Redesigning a minibinder against an Elstera thioredoxin-like protein

The target, a thioredoxin-like fold domain-containing protein from Elstera: MLTRRQFLPVAAASVTLPTLLGAQPAFAAVDPLLLAREGDRVLGKAEAPITIVEYASFTCPHCAHFANKVLPEVKKNWVETGKAKLVYRDFPLDRVAYEAAILARAVPGDRYFAFIDTLFAQQEKWATAKDTKAALSQLAKLAGLGASDIDAAFANKVVGDAILAQRLEAAEKLKVDSTPTLFINGKKADHGTYESFSKALSAA

The starting 83-residue binder: MKRAFTIEFTVDGEERKARVELSEYNTLMIFVLKNGKIPAFFDANKDDDEDEEEVVEKVAKVTKEELEKLGLKPDMKVKVKRV

Here is the predicted structure of the unmutated complex.
Amino acid sequence: MLTRRQFLPVAAASVTLPTLLGAQPAFAAVDPLLLAREGDRVLGKAEAPITIVEYASFTCPHCAHFANKVLPEVKKNWVETGKAKLVYRDFPLDRVAYEAAILARAVPGDRYFAFIDTLFAQQEKWATAKDTKAALSQLAKLAGLGASDIDAAFANKVVGDAILAQRLEAAEKLKVDSTPTLFINGKKADHGTYESFSKALSAA
Amino acid sequence: MKRAFTIEFTVDGEERKARVELSEYNTLMIFVLKNGKIPAFFDANKDDDEDEEEVVEKVAKVTKEELEKLGLKPDMKVKVKRV
Repeated sequence: MLTRRQFLPVAAASVTLPTLLGAQPAFAAVDPLLLAREGDRVLGKAEAPITIVEYASFTCPHCAHFANKVLPEVKKNWVETGKAKLVYRDFPLDRVAYEAAILARAVPGDRYFAFIDTLFAQQEKWATAKDTKAALSQLAKLAGLGASDIDAAFANKVVGDAILAQRLEAAEKLKVDSTPTLFINGKKADHGTYESFSKALSAA
Repeated sequence: MKRAFTIEFTVDGEERKARVELSEYNTLMIFVLKNGKIPAFFDANKDDDEDEEEVVEKVAKVTKEELEKLGLKPDMKVKVKRV
């Protein structure tokens, strides 16, 4: 026999809170794929109002140019000031860049961005080495990884598959077809100079 | 040369596709697709003097060789589709 306690009366008065549906802003929504997501490597404050998403390859000379010649001022004037956050996503253009990306993901989170800065700063040396895995391993050892950590990183299929899945997603859904590709609050931005990039940031 | 195309082939009697992307640095990335995932990928270099037909032949050859290293039996009757 069911007790009346199984049918609690809905004693809560109907909550007739007005919705804000009619007060929504009249501007275009940012593609959810271009928001910071769980698993992203993010530089800057999570609450920063501007989201910069970068798709890049560690072997791409134009990516090294952006990282070495544009990004330092972006970091100083926009990221460190709390105005923007940088989301870095791998888009390897070759197997060497894929291997570098896997290795970088083994670096502890608080050293990740310094390590990828080193990869771009030293790109001409390690990317053209006769043995690129050995050159990458040397840089990772300088970043504090042991030999067994480096071996485990290169063998990490879970990380490798995640990099490839995110790359395929970017190519198919966001139509990313070159590197670097920069999005500022969901809009592609010119990345050739700090002047052009900071103009896009100011307009965001 | 197009930035991306798809080749179709079979492995042990099952249909497979590979997405092929040519970078601005003449690297061909060959992503073997299965059920929305990439269980394998390979790369090759495009020579400056290779036309589209020669690139497709190179891609088919590299794909066949790499899959055979894995113990598979690909049939590289390649269909090309633009992406």

The binder initially lays three strands and a loop across the target's C60–H62 segment, the P92–R95 stretch, Y98, and a helix carrying L164, R167 and L168. All structures and binding outcomes here are computed predictions, not measurements.

Swaps are always in the binder, and each round is compared with the baseline, the best design so far.

1. Consider M29→L, on strand 3. Predicted affinity falls. Methionine touches the target's L93 and D94, whereas leucine reaches only L93, and binder T27 also loses D94. The shorter, branched chain probably covers this loop less well. M29 stays.

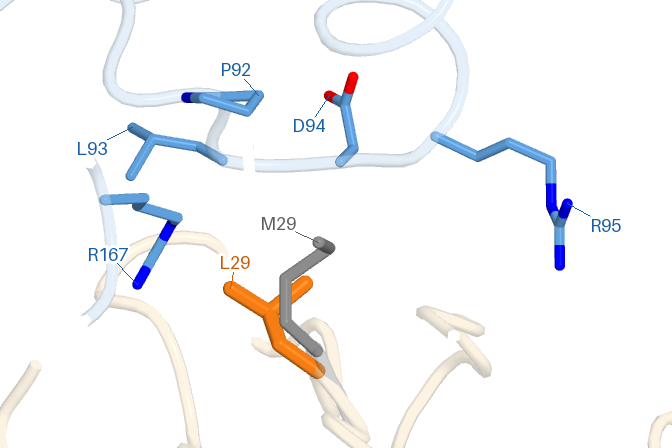
M29→L near target L93 and D94, with the old side chain gray, the new one orange and target residues blue. These views use one predicted model apiece and draw its polar contacts as dashes; the text goes by what most predictions agree on, which may be fewer bonds.

2. With E21→D, on strand 2, affinity is predicted to be higher. Both acids form a salt bridge with target R167, so the contacts alone don't explain the gain; the shorter chain may have less freedom to lose on pairing. D21 enters the baseline.

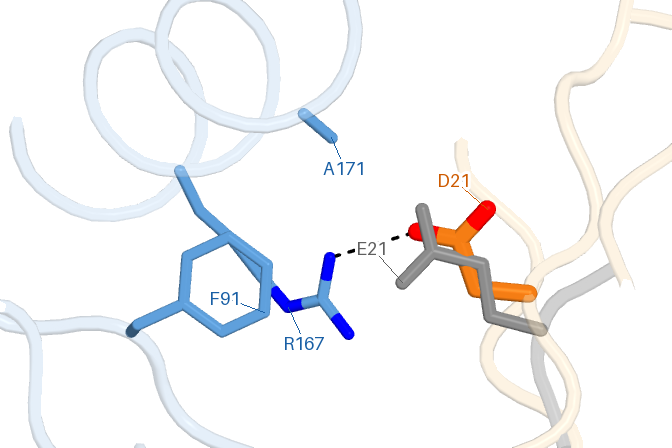
E21→D with target F91, R167 and A171.

3. The R16→F + I38→V variant models as a stronger binder. Neither residue at 16 consistently touches the target. On strand 4, valine keeps isoleucine's hydrophobic contacts with target L164 and L168, while binder F31 gains L168. Both swaps are kept, though their contributions cannot be separated.

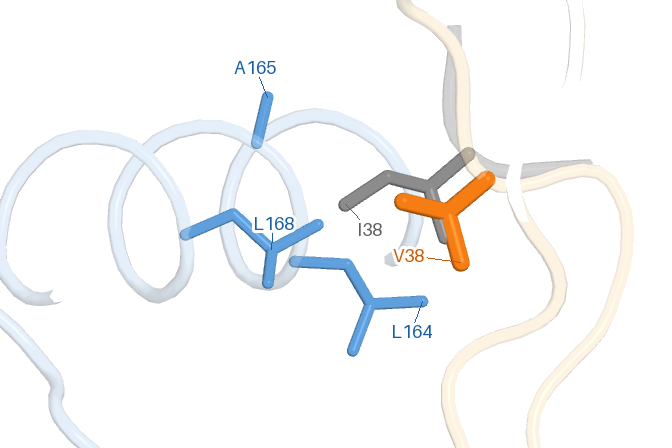
I38→V with target L164, A165 and L168.

4. The R19→E + F41→S complex is predicted to bind far less tightly, and has no reliable pose. R19 only grazed target L168, A171 and E172, but F41 lay against R95, Y98 and L164, with a backbone hydrogen bond to R95. Losing that ring could be costly, as could putting an acid near E172. Neither swap is kept.

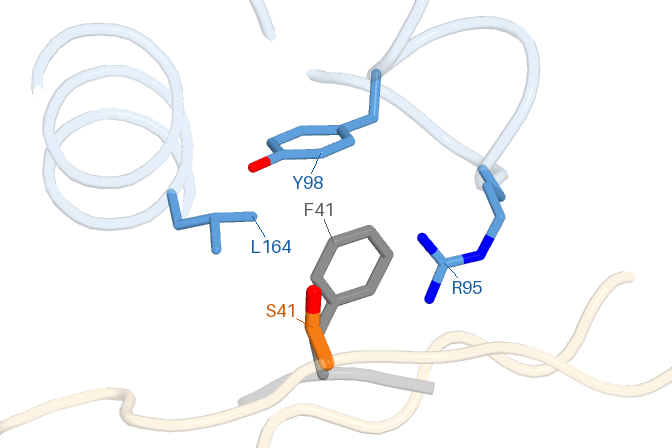
F41→S, laid onto the earlier design's pose, with target R95, Y98 and L164.

5. Under M29→I, computed affinity drops sharply. Like leucine, isoleucine keeps target L93 but loses D94. Binder E24 also loses its hydrogen bond to H62, and T27 its bond to the L93 backbone. Branching close to the main chain may disturb the fit further, so methionine remains.

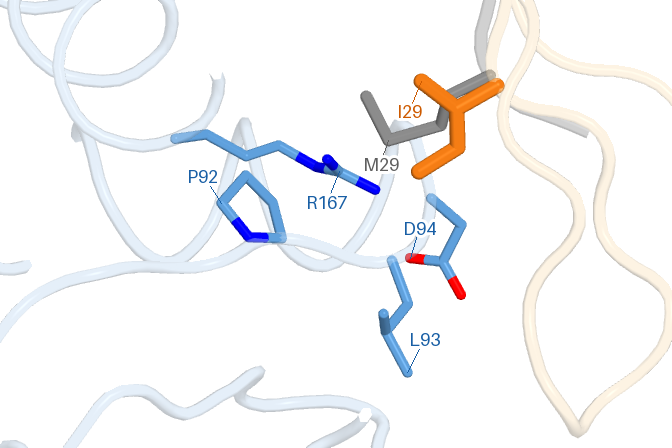
M29→I with target P92, L93, D94 and R167.

6. Take F31→W + D43→Y. Predicted affinity is much lower. On strand 3, tryptophan keeps target R167 and L168 and hydrogen-bonds to the L164 backbone. On strand 4, tyrosine trades a salt bridge with R95 for contact with D94, R95 and Y98. The binder shifts, perhaps to accommodate the bulk, losing its hydrogen bonds from E24 to H62 and from T27 to L93. Both swaps are dropped.

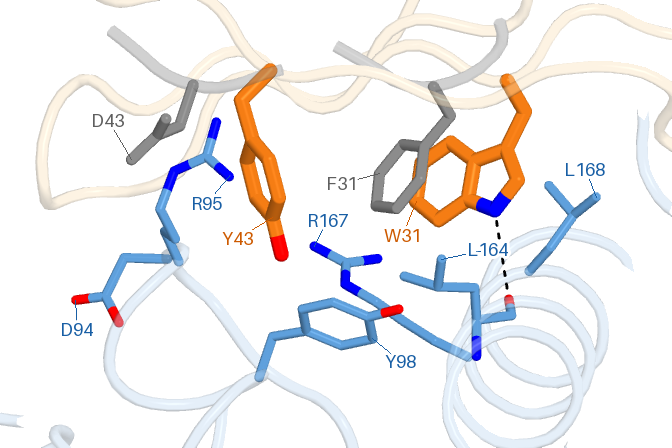
F31→W + D43→Y with target D94, R95, Y98, L164, R167 and L168.

7. With E24→D, in the loop after strand 2, the expected affinity is far lower. Glutamate hydrogen-bonds to target H62, while aspartate, apparently too short, finds no lasting partner. Binder S23 and T27 lose their hold on L93 too. The baseline stands.

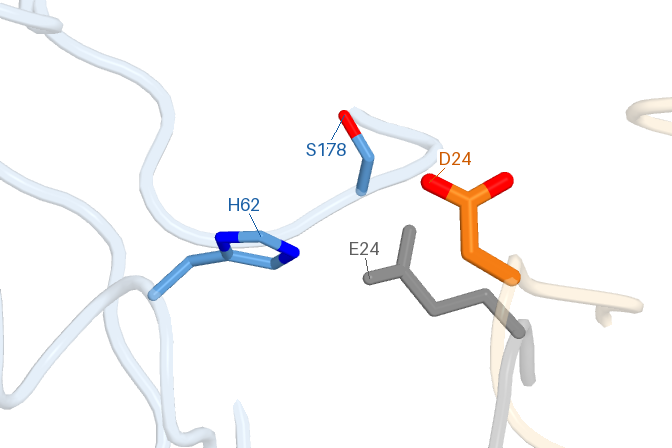
E24→D with target H62 and S178.

8. The D21→W variant is a weaker binder in the model. The indole rests against target R167 and A171, but the salt bridge is gone, and added surface seems a poor substitute for charge pairing. D21 stays.

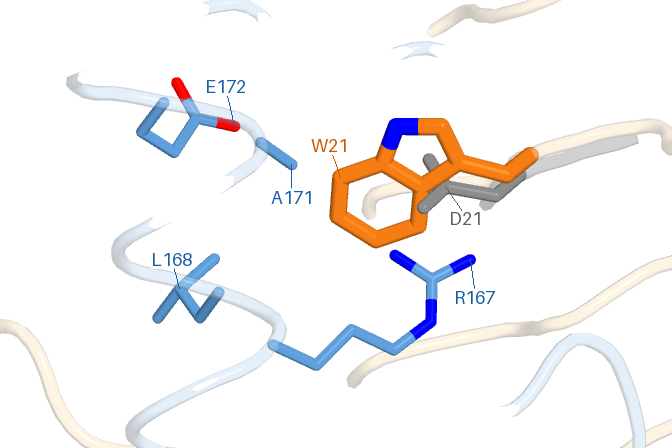
D21→W with target R167, L168, A171 and E172.

9. The E24→F complex is computed to bind much less tightly. The ring contacts target C60, H62 and L93 but cannot replace glutamate's hydrogen bond. The pose moves, and binder T27 loses its bond to the L93 backbone, suggesting that an aromatic ring fits poorly here. It is discarded.

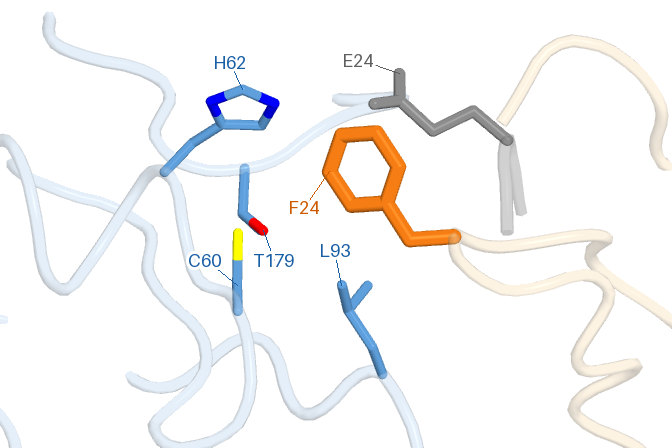
E24→F, with the old binder laid onto the new pose, beside target C60, H62, L93 and T179.

10. Under E24→Q, predicted affinity rises. Glutamine gives up target H62 to lie against S178 and hydrogen-bond to the T179 backbone. Binder Y25 gains contact with H62, though D43 loses its salt bridge with R95. The amide keeps glutamate's reach and can also donate hydrogen bonds, which may suit this spot. Q24 is carried forward.

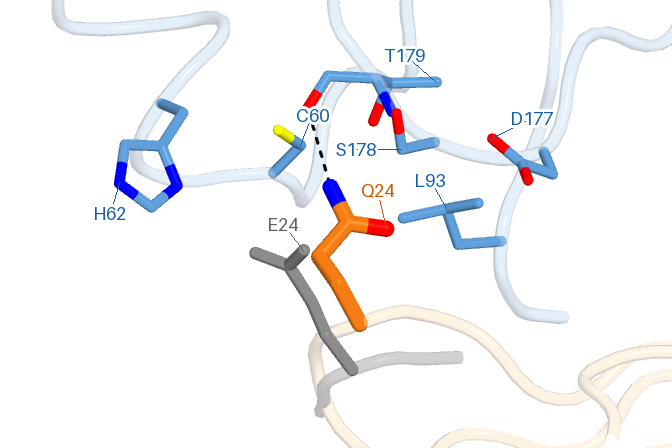
E24→Q with target H62, S178 and T179.

11. Consider R19→M + Y25→F + F41→W + D43→M. Predicted affinity falls steeply, and the placement becomes uncertain. The set removes R19's salt bridge with target E172, the hydroxyl of Y25 beside H62, and D43's carboxylate beside R95, while enlarging the ring against Y98 and L164. No single swap can be blamed, and none is kept.

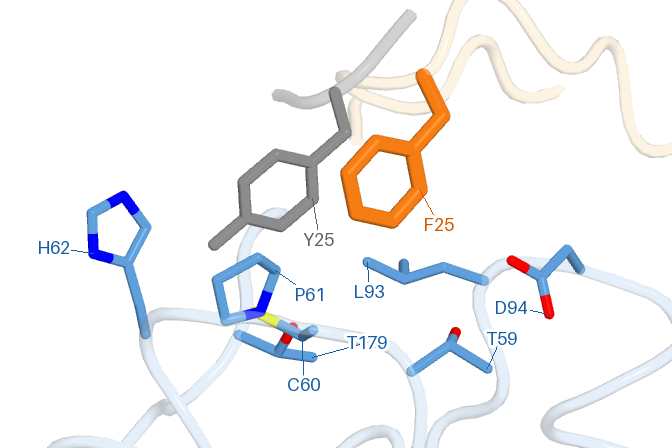
Y25→F with target C60, P61, H62 and L93.

12. For S23→T + F31→I + P39→F + D49→G, modelled affinity is higher. T23 retains target L93, and I31 keeps L164 and L168 while releasing R167, which binder M29 now touches. F39 gains a backbone hydrogen bond to K157, plausibly because replacing proline frees a main-chain NH. Position 49 stays out of contact. All four enter the baseline and share the credit.

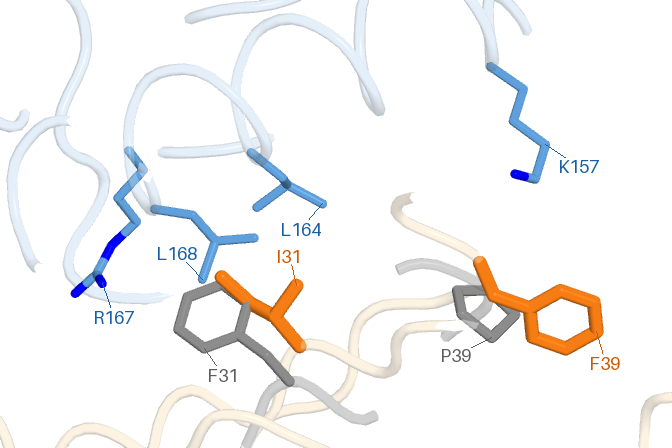
F31→I + P39→F with target K157, L164, R167 and L168.

13. The Y25→L variant models as about an equal binder. In this loop, leucine keeps target L93 and exchanges C60 and P61 for T59, while binder D43 regains its R95 salt bridge. Hydrophobic cover may matter more here than the ring itself. Without a clear gain, Y25 stays.

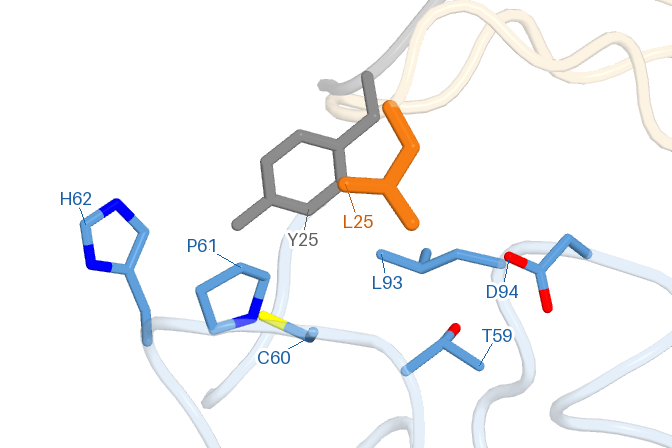
Y25→L with target T59, C60, P61 and L93.

14. The R3→P + R19→V + D21→H + M29→D complex is predicted to bind less tightly. Position 3 remains off the interface. V19 keeps target L168 but loses the E172 salt bridge, and H21 only hydrogen-bonds to R167. D29 takes over that salt bridge but gives up P92 and D94. The new charge pair seemingly cannot offset the combined losses, and the set is dropped.

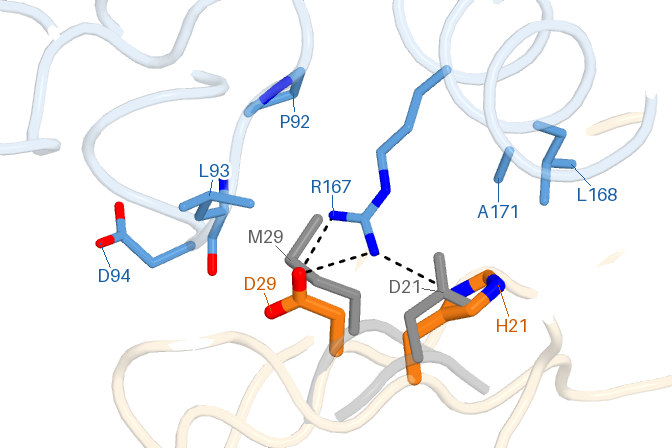
M29→D + D21→H with target P92, L93, D94 and R167.

15. Under V38→Y, expected affinity declines sharply. Valine sits against target D161, L164 and A165, whereas tyrosine loses A165. Binder I31 also loses L164, and F39 its bond to K157, as though the ring props the sheet away from the helix. Valine is retained.

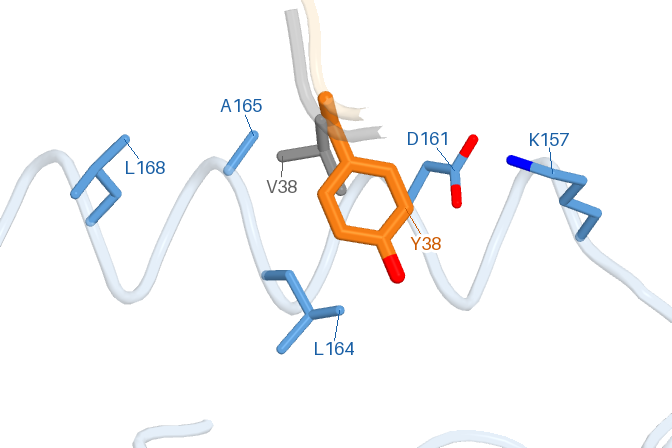
V38→Y with target K157, D161, L164 and A165.

16. Take A60→K, in the binder's helix. Predicted affinity is essentially unchanged. Neither side chain engages the target, and although binder D43 regains its R95 salt bridge, no benefit shows. The baseline keeps alanine.

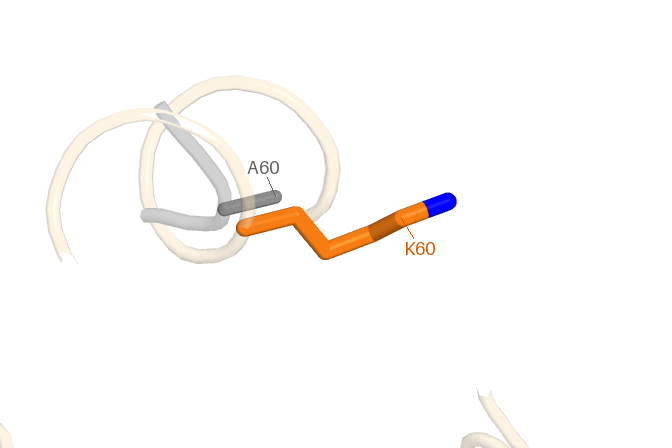
A60→K, with no target residue close enough to draw.

17. With Y25→L + V83→L, computed affinity is about the same. L25 again touches target T59 and L93, and the terminal residue 83 makes no lasting contact. Binder T27 gains D94, and D43 exchanges its bond to the R95 backbone for a salt bridge. Neither swap is adopted.

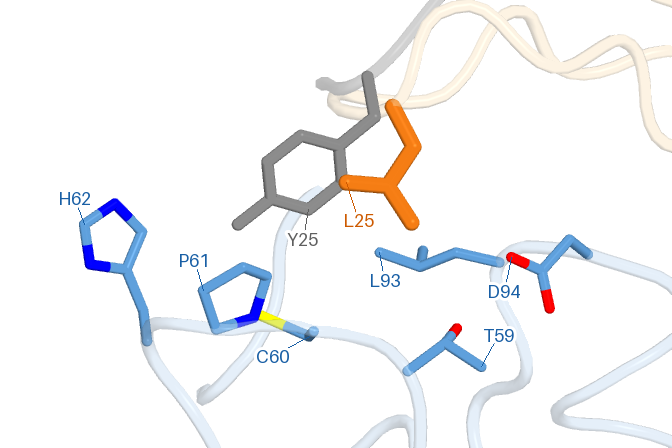
Y25→L with target T59, C60, P61 and L93.

18. The T23→D + Q24→E + V38→F + F39→Y variant is predicted to be a far weaker binder, with no dependable pose. It puts acids where T23 and Q24 met target L93, and a ring where V38 met A165; F39 had bonded to K157 through its backbone. The ring at 38 recalls round 15, but the cause is not isolated. The set is dropped.

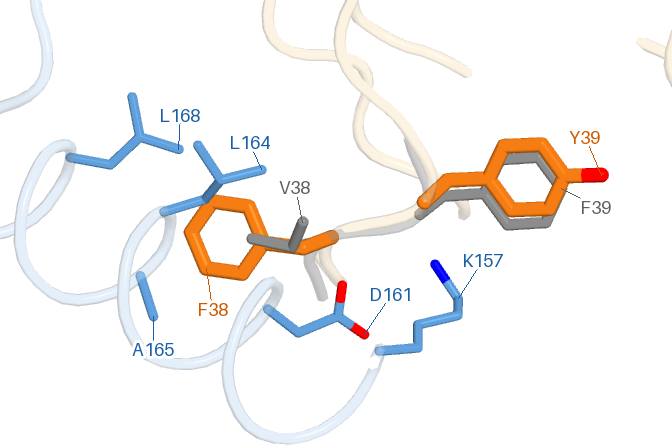
V38→F + F39→Y with target K157, D161, L164 and A165.

The best design is that of round 12, carrying R16→F + E21→D + S23→T + E24→Q + F31→I + I38→V + P39→F + D49→G. It has a confidently modelled interface and is predicted to bind far better than the start.

Its sequence: MKRAFTIEFTVDGEEFKARVDLTQYNTLMIIVLKNGKVFAFFDANKDDGEDEEEVVEKVAKVTKEELEKLGLKPDMKVKVKRV

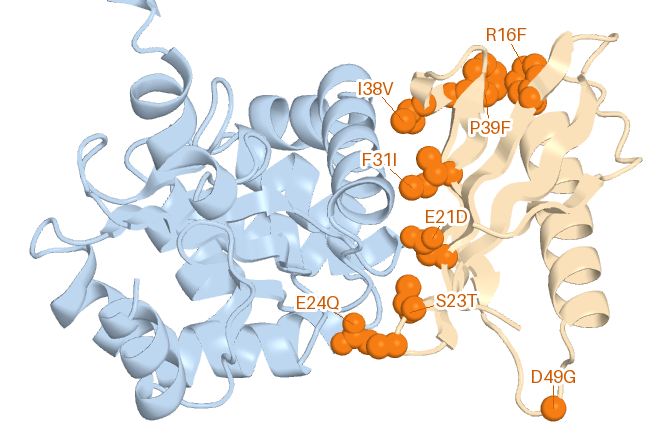
The final complex, with the target pale blue, the binder pale orange and side chains that differ from the start as orange spheres.

Around the target's L93 loop, the predictions favor unbranched methionine at binder position 29, glutamine at 24 to reach the T179 backbone, and tyrosine or leucine at 25. T23 touches L93 and T27 bonds to its backbone, a bond lost in several of the variants predicted to be weakest.

Along the target helix, they favor a short acid at 21 for R167 and a compact hydrophobe at 38 against L164 and A165. I31 against L164 and L168, and F39 bonded to K157, belong to the best design but were only introduced in a group. R19 beside E172, F41 against R95, Y98 and L164, and D43 beside R95 look worth keeping, though none was changed alone.

The predictions argue against branching at 29, aspartate or phenylalanine at 24, and large rings at 21 or 38. In these models, extra bulk often costs the contacts that neighboring residues already make.